Nanobody mutations at the surface of a Helicobacter pylori S4 domain protein

The target is an RNA-binding S4 domain-containing protein from Helicobacter pylori, possibly represented here by a single domain.

Target sequence: MQKVFIALTDHKRLDEFLAKELQISKNQVLNLIKEGLVFCQKKGVKKGGLALKKGDEITLLTPKITQKPLKKGLI

The site spans a helix end (I33 to E35), strand residues including F39 and L61, and loops containing G36, L37 and several lysines. The binder is a 121-residue nanobody, numbered sequentially along its chain, and all mutations are in the binder.

Starting design: QVQLQESGGGLVQPGGSLRLSCAASGRTFTIKSGSWFRQAPGKEREFVAVAYRRGGRTFYADSVQGRFTVSRDDAKNTVYLQMNSLKPEDTAVYYCAIFVAYDDDDSDAYWGQGTQVTVSA

Co-folded model of the target and the binder:
Amino acid sequence: MQKVFIALTDHKRLDEFLAKELQISKNQVLNLIKEGLVFCQKKGVKKGGLALKKGDEITLLTPKITQKPLKKGLI
Amino acid sequence: QVQLQESGGGLVQPGGSLRLSCAASGRTFTIKSGSWFRQAPGKEREFVAVAYRRGGRTFYADSVQGRFTVSRDDAKNTVYLQMNSLKPEDTAVYYCAIFVAYDDDDSDAYWGQGTQVTVSA
Repeated sequence: MQKVFIALTDHKRLDEFLAKELQISKNQVLNLIKEGLVFCQKKGVKKGGLALKKGDEITLLTPKITQKPLKKGLI
Repeated sequence: QVQLQESGGGLVQPGGSLRLSCAASGRTFTIKSGSWFRQAPGKEREFVAVAYRRGGRTFYADSVQGRFTVSRDDAKNTVYLQMNSLKPEDTAVYYCAIFVAYDDDDSDAYWGQGTQVTVSA
């Protein structure tokens, strides 16, 4: 699946931005970057410390991680 | 640095097949991921498929799942998109994107210029 984000303000670090937006750890974001699954302004992201400017478009390619929504553990 | 050469596009009838290739050459590198995107006239560019990690992990857009297969040949530094059971809705310019790593933990990403695929009776 593809997710697209638009930065509404400047951000100092892409990895912190995505960690917040995705509600995942910074280390999980860095792994996505390492695997070549993150683009900014149609360019591949090399480092998590990439600064974002207002209006930057971030594209993330993510595999589906979990099946939803039925939690069998409630039984 | 690294240069990409895309090939394999063209005109085909509905139900037909095409195989796109995206060959990377230049300095020594390892492919981290190879992706395909497409853009139809008047639409935003959309994800099609990605092959990532050594060992051939892949995933696809829902619209192409089961019809398209992304693969890579690391010995040739080439990413492929096999497109089967083509539909008029698959008509677009197809772009490859290859993310590479160099020996010193540096990395970069490269885009092809795009290749036209037209599916029409």

All structures and binding outcomes described here are computed, not measured.

1. S35M replaces a CDR1 serine that only grazes target F39 and L61. Relative to the starting design, the mutation is predicted to weaken the association and is not kept. No reliable pose emerges, but the long methionine may need more room than this position offers.

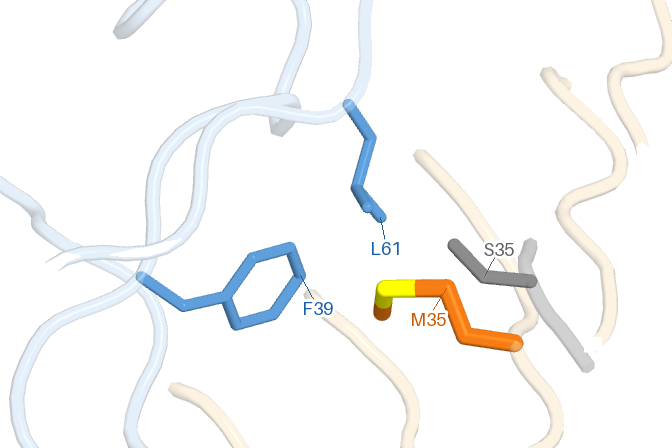
S35M near target F39 and L61, with the old side chain gray, the new one orange and target residues blue, as in all close-ups. In every panel, a dashed line is a polar contact in that particular model; only those that persist from model to model count as bonds in the text.

2. F59V changes a CDR2 phenylalanine that rests against target L61, T62 and P63. Should it be adopted, the target is expected to be held more weakly, so F59 stays. The placement of this candidate is uncertain; valine is probably too short to cover the same nonpolar surface.

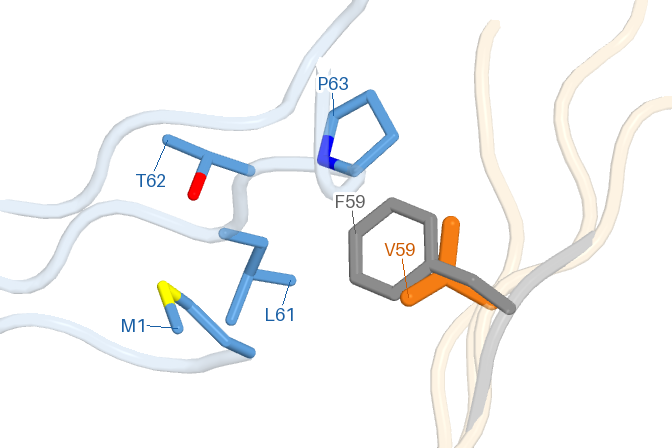
F59V, overlaid on the earlier design's pose, with target M1, L61, T62 and P63.

3. S107P alters a CDR3 serine in marginal contact with target K46. The variant is predicted to associate about as readily as the starting design, which is retained. With no dependable pose, the result says little about how the loop accommodates a rigid proline.

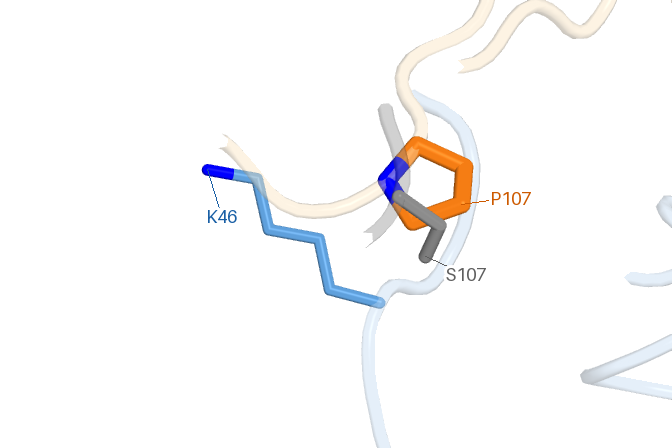
S107P beside target K46.

4. R53K exchanges the CDR2 arginine that forms a salt bridge with target E35. In the model, this mutant looks like a step backward, and it is dropped. Its pose is unresolved. Lysine preserves the charge, so the reach and hydrogen-bonding geometry of arginine may be what matters.

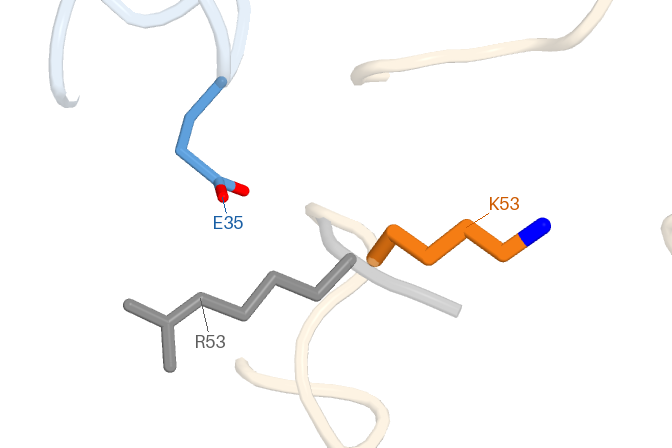
R53K beside target E35.

5. S33R+F99W+D108G combines changes in CDR1 and CDR3. Binder S33 touches target G36 and hydrogen-bonds to its backbone, F99 lies against target G36, G44 and V45, and D108 brushes target K46. The result is a looser predicted binder than the starting design and is discarded. It cannot be placed reliably. Larger side chains may crowd target G36, but no single mutation can be blamed.

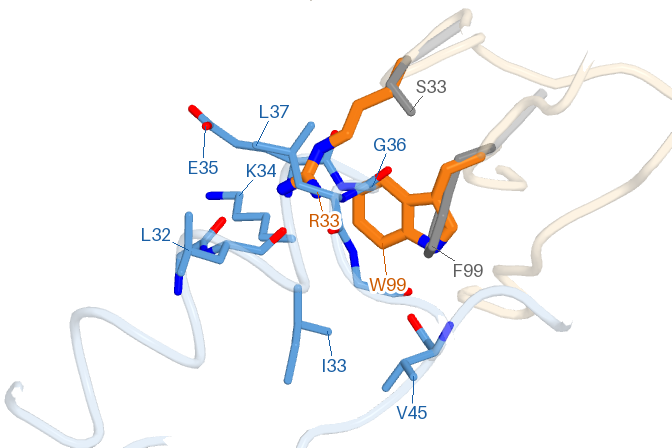
F99W and S33R, overlaid on the earlier design's pose, with target N31 through V38 and V45.

6. A109W replaces a CDR3 alanine that touches target G44. Relative to the starting design, it greatly strengthens the predicted association and becomes the best design so far. The tryptophan covers target G36, F39 and G44 and hydrogen-bonds to the backbone of V45. Glycines leave the backbone exposed, which likely suits a broad ring carrying a hydrogen-bond donor. Target K42 also gains a salt bridge with binder E44 and a backbone hydrogen bond with binder R45. These gains apparently outweigh the loss of binder F37's contact with target L61, F99's with target G44, and F47's backbone hydrogen bond to target Q2.

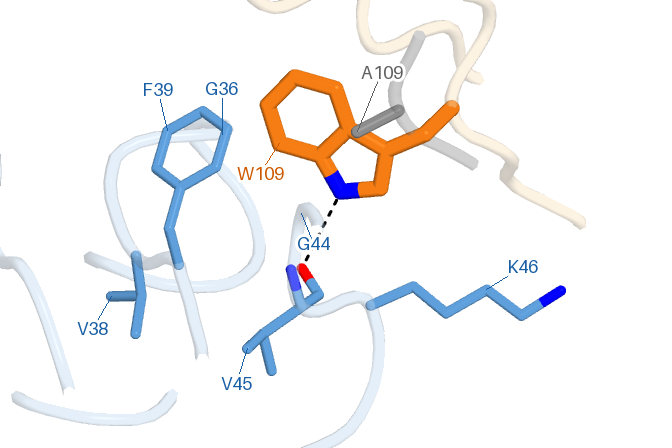
A109W among target G36, V38, F39, G44, V45 and K46.

7. S33T+Y52R+W109A changes the serine bonded to target G36, a CDR2 tyrosine lying against target L37, and the newly introduced tryptophan. With these mutations, the target is expected to be held far more weakly, and the A109W design stands. No credible pose is obtained. Removing the tryptophan is a plausible cause, although the other changes may contribute.

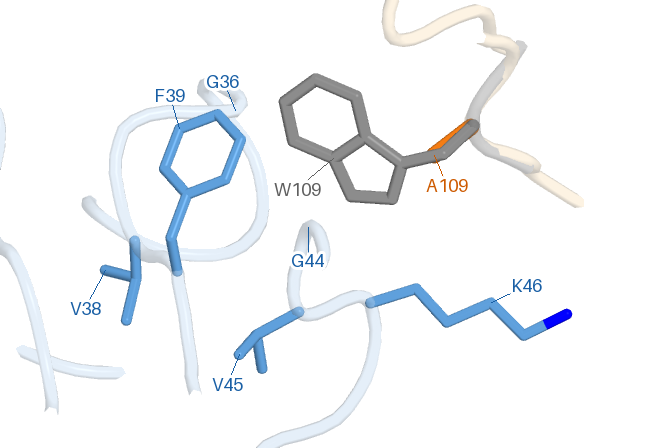
W109A, overlaid on the earlier design's pose, with target G36, V38, F39 and G44 through K46.

8. Y52V alone replaces the tyrosine that contacts target L37. The variant is predicted to associate more readily than the best design so far and is carried forward. Valine only skims target E35 and L37, but the surroundings shift: binder R54 takes over the salt bridge to target E35 from R53, binder F47 reaches target M1, and binder E44 loses some contact with target K42. A compact side chain may let CDR2 settle more favorably against the helix end.

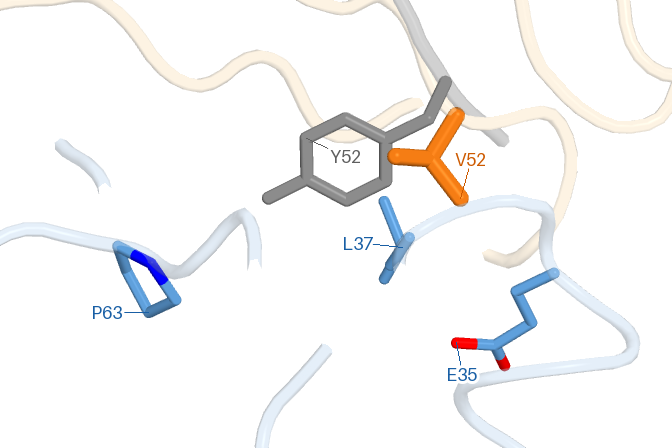
Y52V with target E35, L37 and P63.

9. Y102F removes the hydroxyl from a CDR3 tyrosine with no persistent target contact. The mutant looks essentially neutral in the prediction and is not adopted. Phenylalanine likewise stays clear of the target, which probably explains the indifference. Binder F47 loses its contact with target Q2 at no evident cost.

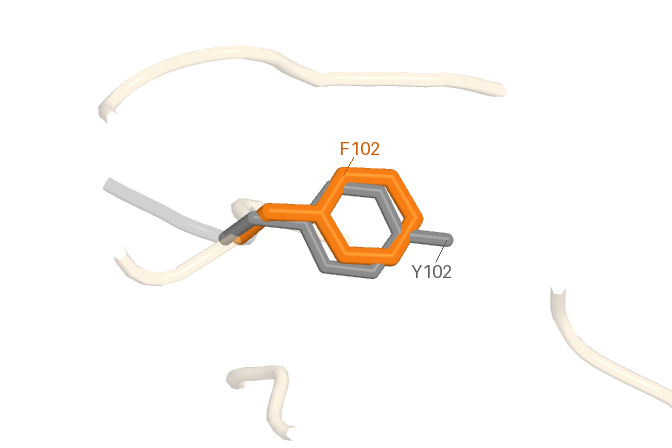
Y102F, with no target residue close enough to be drawn.

10. V52T puts a hydroxyl in place of a methyl group on the valine that skims target E35 and L37. This candidate is a looser predicted binder than the best design so far, so V52 remains. Threonine retains only a faint contact with target L37. Binder S33 gains a hydrogen bond to the backbone of target E35, but binder R54 loses its salt bridge to that residue. Because the two side chains are similar in size, the result suggests a preference for nonpolar character.

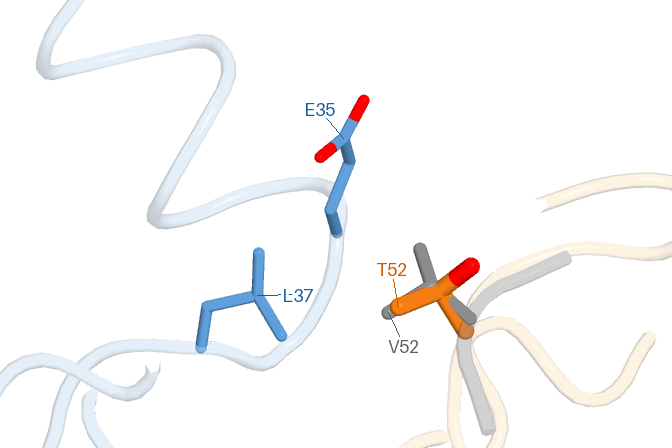
V52T with target E35 and L37.

11. F99L replaces the CDR3 phenylalanine that now lies against target K34, G36 and K46. Relative to the best design so far, it weakens the computed association and is set aside. Leucine reaches only target G36, and binder S33 no longer sits snugly against that glycine. The flat ring appears better able to span the glycine and the hydrocarbon portions of the flanking lysines.

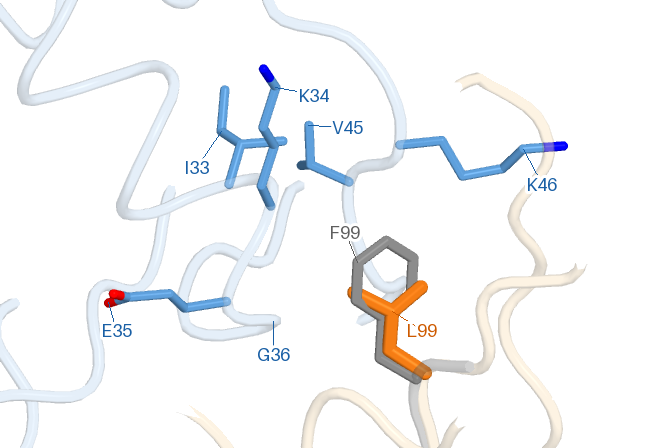
F99L with target I33 through G36, V45 and K46.

12. R57F changes a CDR2 arginine that makes no lasting contact with the target. Should it be adopted, the target is predicted to be held far more weakly, so R57 is kept. The candidate has no well-defined pose, and the known contacts do not explain so large an effect.

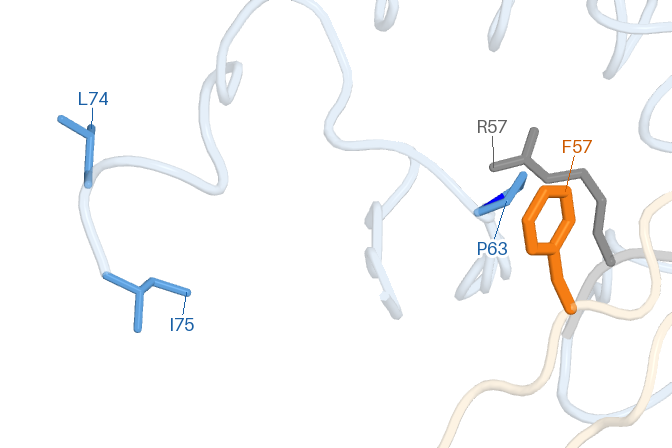
R57F with target P63, L74 and I75.

13. W109A, on its own, removes the ring that covers target G36, F39 and G44 and bonds to the V45 backbone. The variant is modelled as associating far less readily than the best design so far and is not kept. It yields no trustworthy pose. This isolated reversal supports the tryptophan as a main anchor, since alanine supplies neither its surface nor its side-chain hydrogen bond.

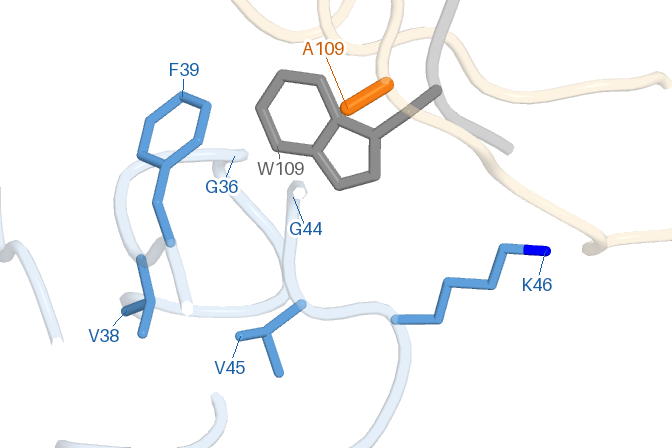
W109A among target G36, V38, F39, G44, V45 and K46.

14. F99I substitutes isoleucine for the ring spanning target K34, G36 and K46. In the prediction, this mutant looks like a large step backward, and F99 is retained. No pose can be assigned with confidence. Like leucine, isoleucine lacks a flat aromatic face, and its branching close to the backbone may fit even less well.

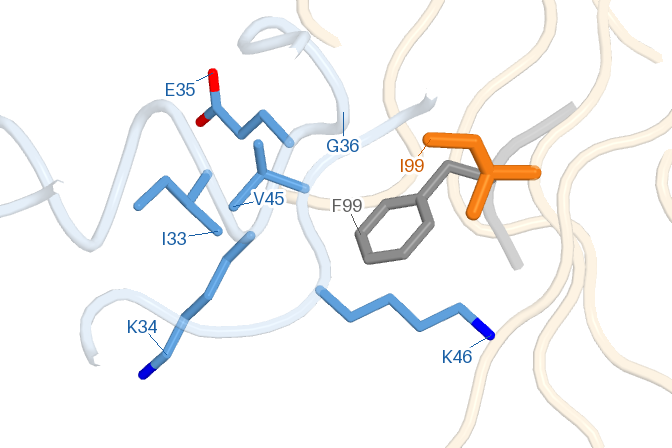
F99I with target I33 through G36, V45 and K46.

15. V52F puts an aromatic ring back at the position lightly touching target E35 and L37. The result is a far looser predicted binder than the best design so far and is discarded. The pose is undetermined. Both aromatic residues tried here fare worse than valine, suggesting limited room, although size alone does not explain why the penalty for phenylalanine is so large.

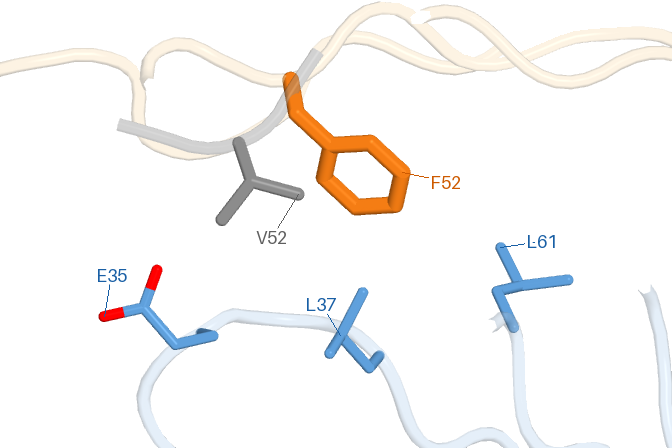
V52F with target E35, L37 and L61.

16. F59L replaces the phenylalanine now in contact with target L37, L61, T62 and P63. Relative to the best design so far, it weakens the predicted association and is dropped. Leucine keeps target L61, T62 and P63 and reaches M1, but loses L37. Binder V50 also loses target L37, while binder F47's contact and Y60's backbone hydrogen bond with target M1 disappear. Together with F59V, this suggests that the patch needs the breadth of a ring.

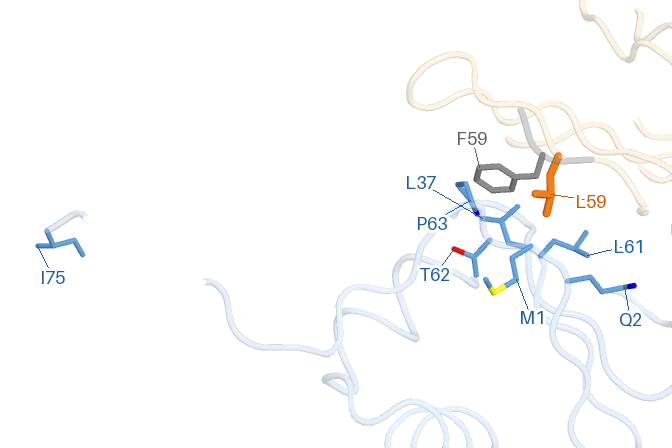
F59L with target M1, Q2, L37, L61 through P63 and I75.

17. K32L+S35T+S107D changes residues with only glancing contacts: in CDR1, K32 with target K34 and E35, and S35 with target L61; in CDR3, S107 with target K46. With this combination, the target is expected to be held more tightly, and it becomes the best design so far. Binder L32 lies against target K34, D107 forms a salt bridge with the same lysine, and T35 grazes target G36 and L61. Binder V52 closes on target E35, while S33 loses its hold on target G36 and F47 its contact with target Q2. Removing a positive charge near target K34 and adding a negative one plausibly helps, but the individual contributions are not separated.

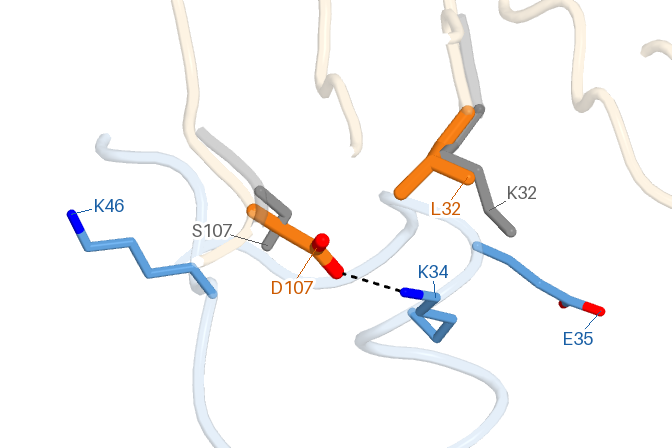
K32L and S107D with target K34, E35 and K46.

18. R54Y+F99L+D108L replaces the arginine paired with target E35, the ring over target K34, G36 and K46, and the aspartate now paired with target K46. The variant is predicted to associate far less readily than the best design so far and is not adopted. No reliable pose is found. F99L is already unfavorable alone, and removing the charged partners probably adds to the loss, in unknown proportions.

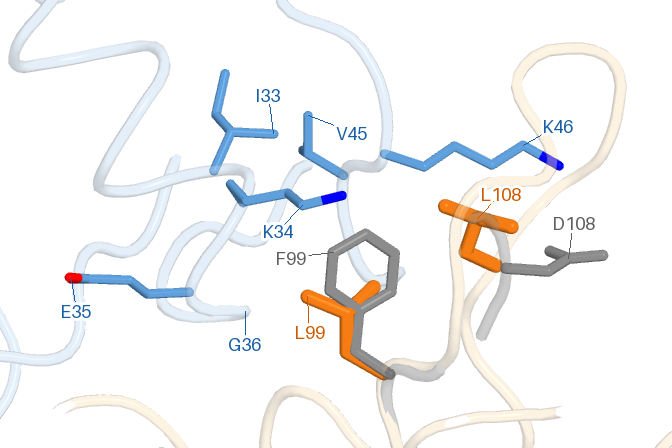
F99L and D108L, overlaid on the earlier design's pose, with target I33 through G36, V45 and K46.

The best design overall is candidate 17, which carries K32L+S35T+Y52V+S107D+A109W. Its interface is modelled with confidence, and it is predicted to bind far better than the starting design.

Final design: QVQLQESGGGLVQPGGSLRLSCAASGRTFTILSGTWFRQAPGKEREFVAVAVRRGGRTFYADSVQGRFTVSRDDAKNTVYLQMNSLKPEDTAVYYCAIFVAYDDDDDDWYWGQGTQVTVSA

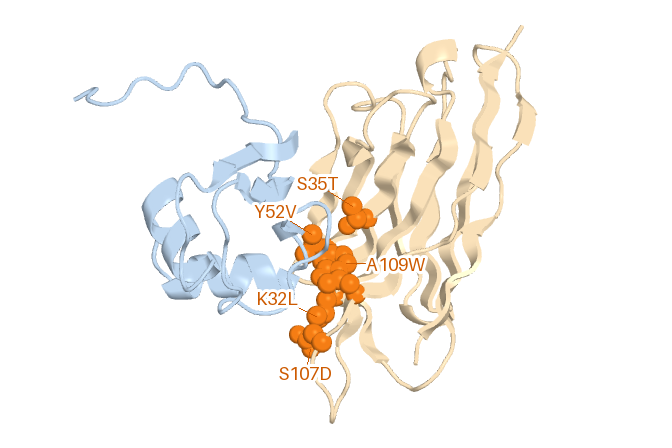
The whole final complex, with the target pale blue, the binder pale orange and side chains that differ from the start shown as orange spheres.

The predictions favor an aromatic core in the binder. Tryptophan at 109 covers target G36, F39 and G44 and bonds to the V45 backbone. Phenylalanine at 99 spans target K34, G36 and K46, and phenylalanine at 59 covers target L37, T62 and P63. Binder F37 and W111 also meet target F39, and binder F47 and V50 meet target L61. Position 52 does best with a small nonpolar valine beside target E35 and L37.

Around this core, the favored design matches the target's charges. Binder E44, D106, D107 and D108 pair with target K42, K47, K34 and K46, respectively, and binder R54 and R57 both pair with target E35 in the final model. These pairs are mostly untested individually, and L32, T35 and D107 are supported only as a set.

The predictions disfavor shrinking W109, replacing F59 or F99 with aliphatic residues, placing an aromatic or polar residue at 52, putting methionine at 35, and exchanging the CDR2 arginines that face the target's acidic helix end.